Substitutions in a minibinder against a Spo0A homolog

This site asks a binder to cover exposed phenylalanines and a leucine while also accommodating the aspartates, glutamate and lysine beside them. Burying nonpolar surface is favorable, but burying a charge without a partner is costly. The target is the stage 0 sporulation protein A homolog from Ruminiclostridium cellobioparum. All structures and outcomes here are computational predictions, and none comes from an assay.

Target sequence: MSDIIKILIVEYDPDFAFLIKQQLSKEPDFNCIGIASNYADAIKLANVYMPHVVIMDLNLSLSEFEGVEISREIRIKTGAKVIILTSLESEGIVEYAAKRAFAADCLLKSQFSILCSTVRYVANGTTPHQLLIRKLILEDLSNAERNIFDMIIGKKIGIKSSNKTISNQKTSILKKLGLKNTKELIKLMG

Starting binder, 63 residues: MPYYERWPGYDPEEAKKFFDYYYKELKKHGFSDEEIDELFEKIVRYGLSIKFARAIVENKLKQ

Predicted starting complex, target first:
């Protein structure tokens, strides 16, 4: 008997919310724990129910950036894997959103037919898309910053740098990734 | 361009049958032209399949 996958839907458009829920309800191993149409409700439901997967529509408002920031906050607070839904957009906007949100995958709304398989794939492990997105997130780190990053997540030991240099590099990494502290970094990237 | 010429992956004649039929049904159900146009625009803009487009429209007709 497979484990139940808890899913939160964050979707402002009631037609798409209906469609997503209809698709998910066909799967006996899925539990849609809620549908949020705004920022406060999304955070509240995620914190209360601790979903494994969040399906996030980027266009909750006039700015796609609000959906990205909500995804990021939910990911940091709960550890939930985030699947970003988007429309037919430029490659650059999708890349930015996936990197900024630490996304597990991205889907176009035209790809609803593979939504359920994507949810299951994301919930059950590390995926090639996750590894690619990780590589993109880290590409802006310098070689020195990468060494300290690897130390923080436990992949490297014996770094010969002063405490001041290590502290400065930690600050730089956190600023580049938009994170508050190394605890968040380890939770998202470790 | 009309909706039926902009629906990805569908022959315009087939698409026109879908949109013409559901336009009439939605009008009968009390939807304004503006509401119907907004709904059909979503269908073509996001490239929804006829299966998913029908699911949305039929849900509206149940209300």
């Amino acid at each position: 008997m497979s484990d139940i996958i808890k899913i939160l839907i964050v979707e402002y458009d009631p037609d798409f919310a209906f469609l997503i829920k209809q698709q998910l309800s066909k799967e006996p191993d899925f539990n849609c724990i809620g549908i949020a149409s705004n920022y406060a409700d999304a955070i509240k439901l995620a914190n209360v129910y601790m979903p494994h997967v969040v399906i996030m529509d980027l266009n909750l408002s006039l700015s796609e950036f609000e959906g990205v920031e909500i995804s990021r906050e939910i990911r940091i607070k709960t550890g939930a894997k985030v699947i970003i839904l988007t429309s037919l957009e430029s490659e650059g906007i999708v890349e930015y959103a996936a990197k900024r949100a630490f996304a597990a995958d991205c889907l176009l709304k035209s790809q609803f037919s593979i939504l359920c398989s994507t949810v299951r794939y994301v919930a059950n492990g590390t995926t090639p898309h996750q590894l690619l997105i990780r590589k993109l997130i880290l590409e802006d780190l310098s070689n020195a910053e990468r060494n300290i990053f690897d130390m923080i997540i436990g992949k490297k030991i014996g770094i010969k740098s002063s405490n001041k240099t290590i502290s400065n590099q930690k600050t730089s990494i956190l600023k580049k990734l938009g994170l508050k502290n190394t605890k968040e970094l380890i939770k998202l990237m470790g | 361009m009309p909706y039926y010429e902009r629906w990805p992956g569908y022959d315009p004649e087939e698409a026109k049958k879908f949109f013409d039929y559901y336009y009439k049904e939605l009008k009968k159900h009390g939807f304004s032209d503006e509401e119907i146009d907004e709904l059909f625009e979503k269908i073509v803009r996001y490239g929804l399949s006829i299966k998913f487009a029908r699911a949305i429209v039929e849900n509206k007709l149940k209300q």

Initially, the binder's second helix sets K42 against target D13 and D15, and Y46 against target F16. Binder L48, in the following loop, meets target F16 and F112, while the third helix lies along target D15, F18, L19 and Q23. Each mutant is compared with the template, meaning the best design so far.

1. All told, the L48R mutant is predicted to bind more weakly. The leucine rests on target F16 and F112, and with arginine the complex cannot be modelled reliably. A charge probably sits poorly among these rings.

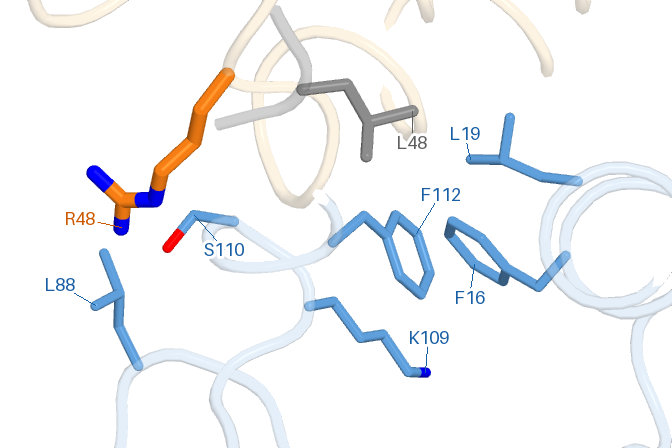
L48R overlaid on the template's pose near target F16 and F112, with the old side chain gray, the new one orange and target residues blue. Dashes in these pictures mark polar contacts in a single prediction; the description keeps to bonds found in a majority of the models.

2. F52H/K60S makes predicted binding weaker. Binder F52 covers target L19, Q23, F112 and S113, and K60 pairs with target D15. The mutant has no dependable binding geometry. Either the more polar ring or the missing positive charge could be responsible.

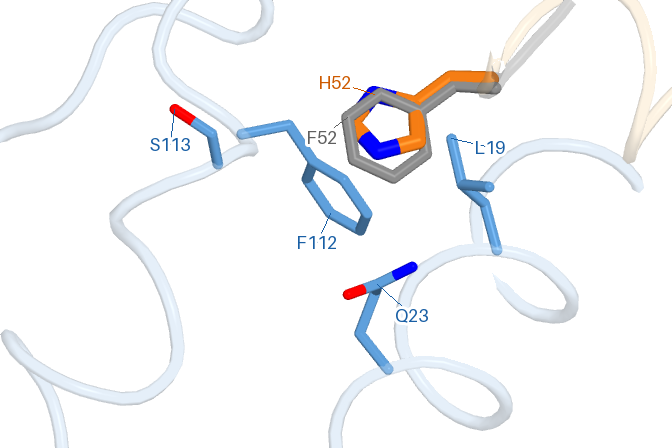
F52H with target L19, Q23, F112 and S113.

3. Introduced into the template, K60R produces a large gain in predicted binding. Arginine keeps the salt bridge to target D15, and binder K42 now packs against that aspartate too, although binder E38 comes near target D13 and D15. The broad guanidinium group may engage the carboxylate better than lysine does. This mutant becomes the template.

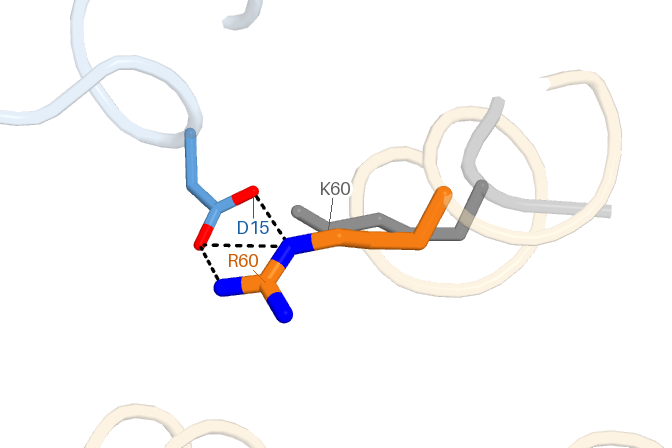
K60R with target D15.

4. With Y46L, the binder is expected to hold the target far less firmly. Leucine still reaches target F16 and K109 but loses S87, and the salt bridge from binder R45 to target E89 disappears. The tyrosine's length and flat ring seem to matter here.

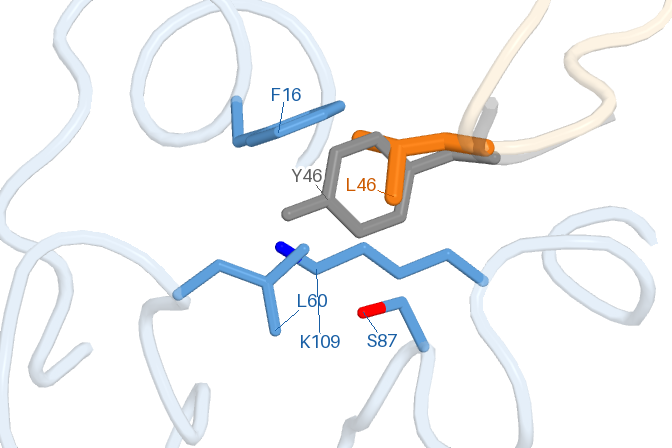
Y46L with target F16, S87 and K109.

5. The calculations indicate that K42Y/L48Y strongly disfavors complex formation. It removes the lysine that bridges target D13 and D15 and puts a larger ring where leucine meets target F16 and F112. No credible pose emerges, and the two effects cannot be separated.

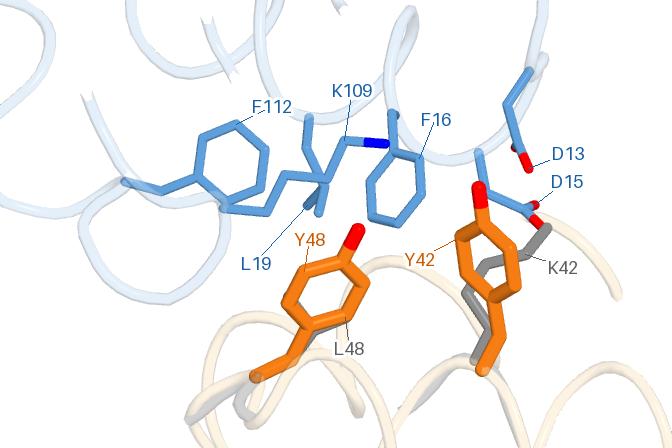
K42Y/L48Y overlaid on the template's pose near target D13, D15, F16 and F112.

6. If I56V is introduced, the predicted verdict is severe impairment. Valine touches the same target residues, D15 and L19. Elsewhere, binder K42 stops packing on target D15, while Y46 gains a hydrogen bond to target D13 and L48 reaches target L19. Losing a methyl group may loosen the fit, but these contacts do not explain so large a drop.

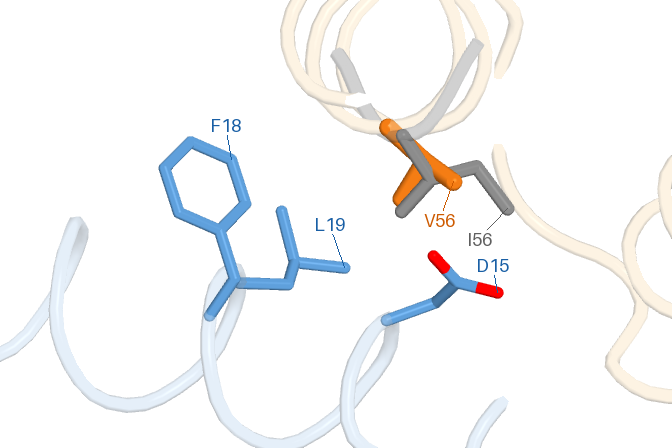
I56V with target D15, F18 and L19.

7. Overall, the K42D mutant is predicted to bind far more weakly, with no trustworthy pose. An acid replaces the lysine paired with target D13 and D15, presumably turning attraction into repulsion. This substitution, made alone, is the clearest argument for a positive charge here.

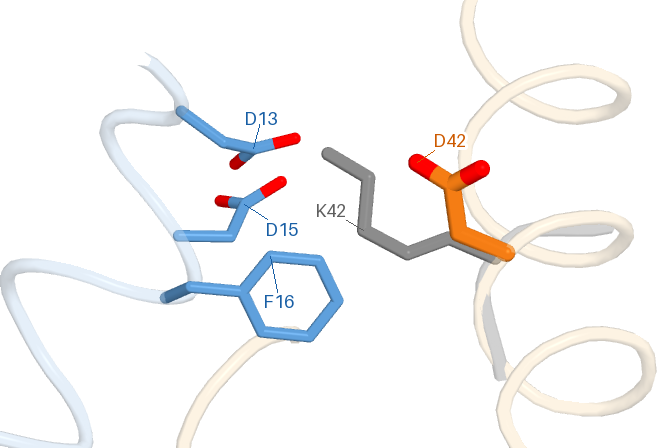
K42D overlaid on the template's pose near target D13, D15 and F16.

8. R45G/F52E/A55I leaves predicted binding about the same. Glycine gives up the salt bridge to target E89, and E52 keeps target L19 and F112 but loses Q23 and S113. Isoleucine packs against target F18 and L19, which alanine only grazes. Gains and losses may cancel, and the template stays.

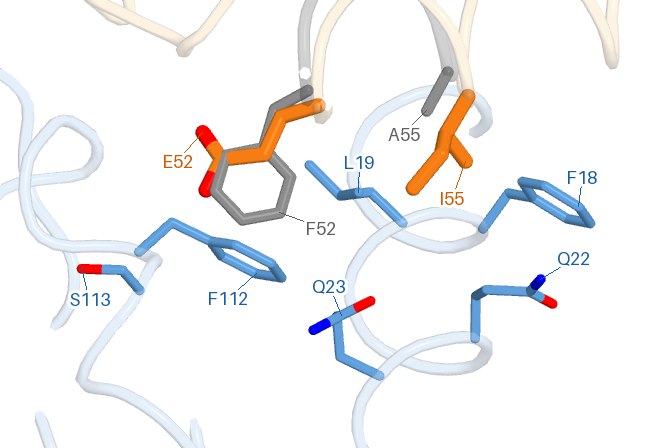
F52E and A55I with target F18, L19, Q23 and F112.

9. In the template, K51E/A55I produces a gain in predicted binding. Binder K51 lies near target K26, and glutamate removes that like-charge pairing without forming a steady contact. I55 fills space against target F18, L19 and Q22. Binder Y46 also gains a hydrogen bond to target D13 and a backbone one to S110, while K42 loses some packing. Either substitution could account for the gain, and both are carried forward.

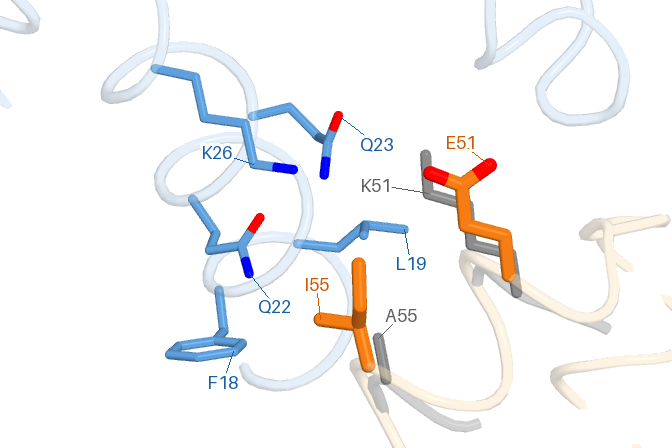
A55I and K51E with target F18, L19, Q22 and K26.

10. With R45E/L48V/F52I, the modelled hold on the target is far weaker, and the binder cannot be placed with confidence. R45 has no lasting contact in this template, but L48 and F52 both lie on target L19, with F52 extending to F112. Smaller, beta-branched side chains may cover this patch poorly, and E45 could repel target E89.

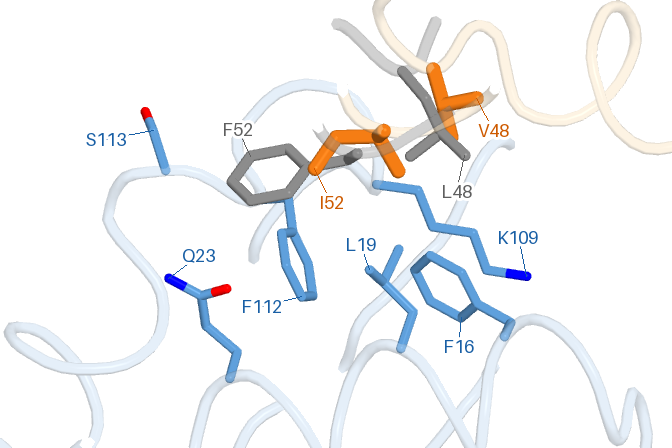
F52I and L48V with target F16, L19, Q23 and F112.

11. By calculation, I56V disfavors complex formation on this template too, though less sharply. Valine again keeps target D15 and L19, and no other contact changes. The repeated loss suggests that isoleucine's extra methyl group improves the fit.

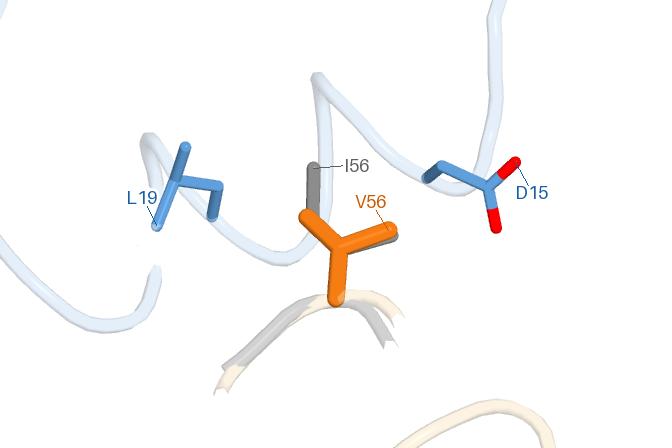
I56V with target D15 and L19.

12. With Y4W/K24E/R45K introduced, the prediction is impairment. Binder positions 4 and 24 have no steady target contact, and K45 only brushes target E89. Binder Y46 loses its hydrogen bond to target D13, L48 shifts from target L19 to F16, and K42 and Y46 regain some packing. This mixed rearrangement offers no clear cause.

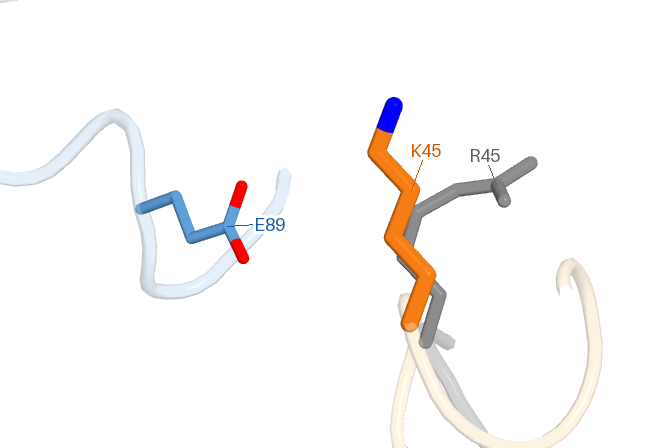
R45K with target E89.

13. On balance, the R45Q/I55W mutant is predicted to bind much more weakly and yields no reliable complex. Since R45 lacks a steady contact, the likelier cause is tryptophan, which may be too large for the space isoleucine occupies against target F18, L19 and Q22.

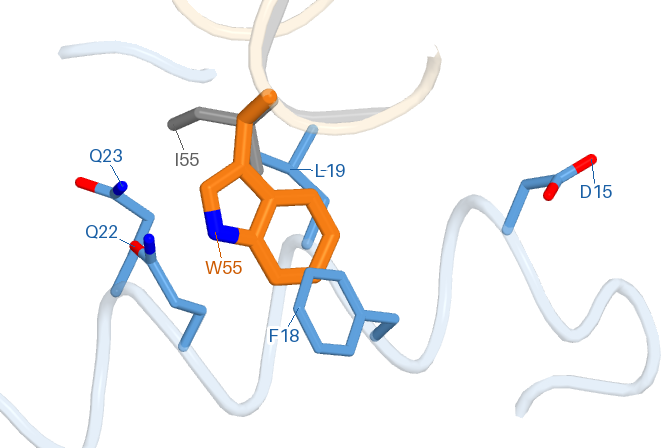
I55W overlaid on the template's pose near target F18, L19 and Q22.

14. K42Y/R60E makes predicted binding far weaker, leaving the pose uncertain. Both basic partners of target D15 go, along with the salt bridge to target D13. The new glutamate would probably repel the aspartate that arginine attracts.

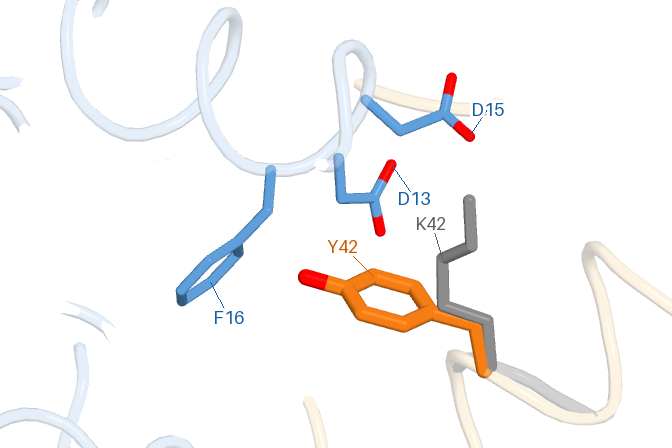
K42Y overlaid on the template's pose near target D13, D15 and F16.

15. Placed in the template, Y46M/G47Y/I55F produces a large computed loss, with no convincing pose. Methionine lacks the hydroxyl that Y46 can offer target D13. Tyrosine adds bulk where G47 skims target S110, and phenylalanine may crowd target F18 and L19. Any of these could contribute.

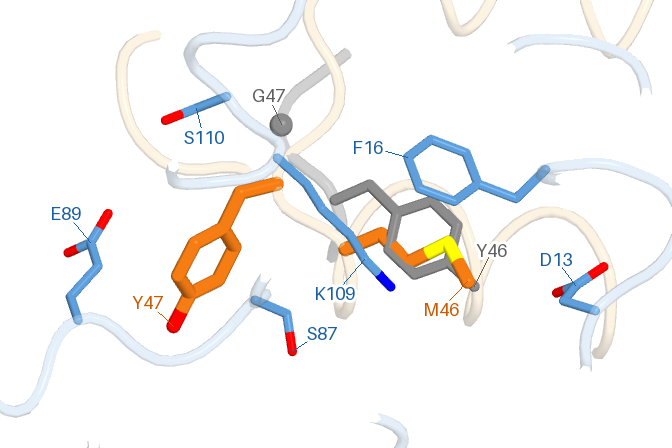
Y46M and G47Y with target D13, F16, K109 and S110.

16. With L48F/N59D/R60M, the binder is expected to hold far less firmly, and its placement is unresolved. Methionine cannot keep the salt bridge to target D15, aspartate puts a charge where N59 rests on target F18, and phenylalanine enlarges the residue against target L19. Lost charge pairing is plausible but is not isolated.

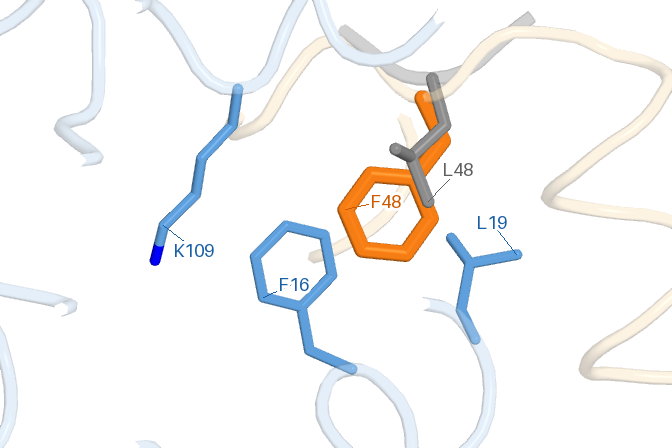
L48F overlaid on the template's pose near target F16, L19 and K109.

17. The calculations indicate that M1S/H29K/F31Y favors complex formation. None of these binder positions contacts the target steadily, before or after, so the interface does not explain the gain. An effect on the binder's own fold is possible. All three enter the template.

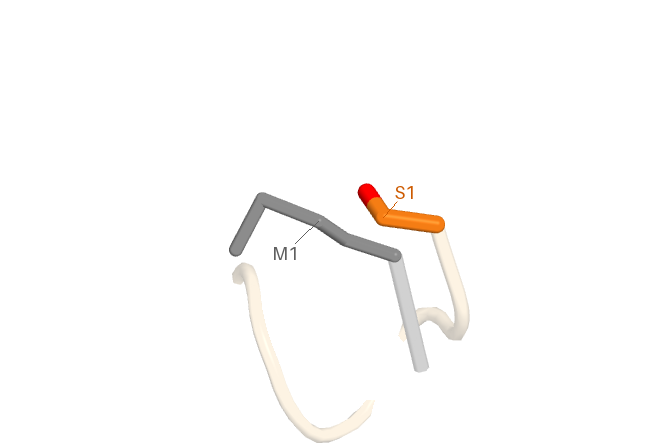
M1S, with no target residue close enough to draw.

18. If Y4W/E34K/I50R is introduced, the computed verdict is impairment. Neither the old nor the new side chains make steady target contacts, leaving the loss unexplained. Y4W also appears in mutant 12, which fares worse as well, but it is never tested alone.

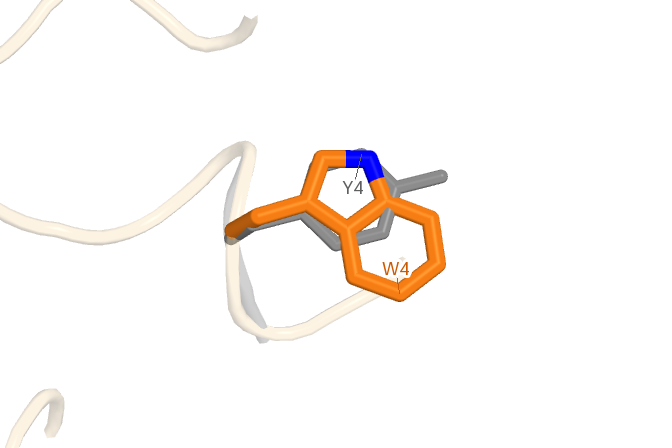
Y4W, with no target residue close enough to draw.

The best design is mutant 17, which carries M1S/H29K/F31Y/K51E/A55I/K60R. It is predicted to bind far better than the starting design, and its interface is modelled with confidence.

Final sequence: SPYYERWPGYDPEEAKKFFDYYYKELKKKGYSDEEIDELFEKIVRYGLSIEFARIIVENRLKQ

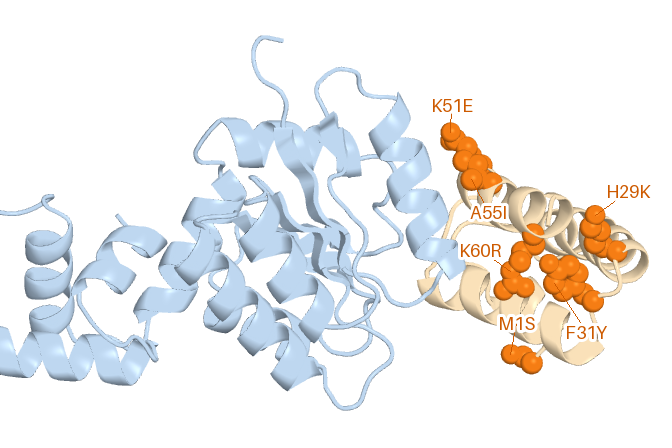
The final complex, with the target pale blue, the binder pale orange and side chains that differ from the start as orange spheres.

The predictions favor a binder with positive charges facing target D13 and D15: lysine at binder position 42, and arginine in preference to lysine at 60. They favor tyrosine at 46, which lies on target F16 and K109 and hydrogen bonds to D13 and the S110 backbone. Around target L19 they favor closely fitted nonpolar side chains, namely L48, F52, I55 and I56, with N59 resting on target F18. Support for F52 is less firm, since one combination tolerates glutamate there, and the gain with I55 is shared with removing the lysine near target K26.

The predictions argue against an acid at binder position 42, arginine at 48, leucine at 46 and valine at 56. Large aromatics at 48 or 55 and loss of the positive charge at 60 also look unfavorable, though these appear only alongside other substitutions.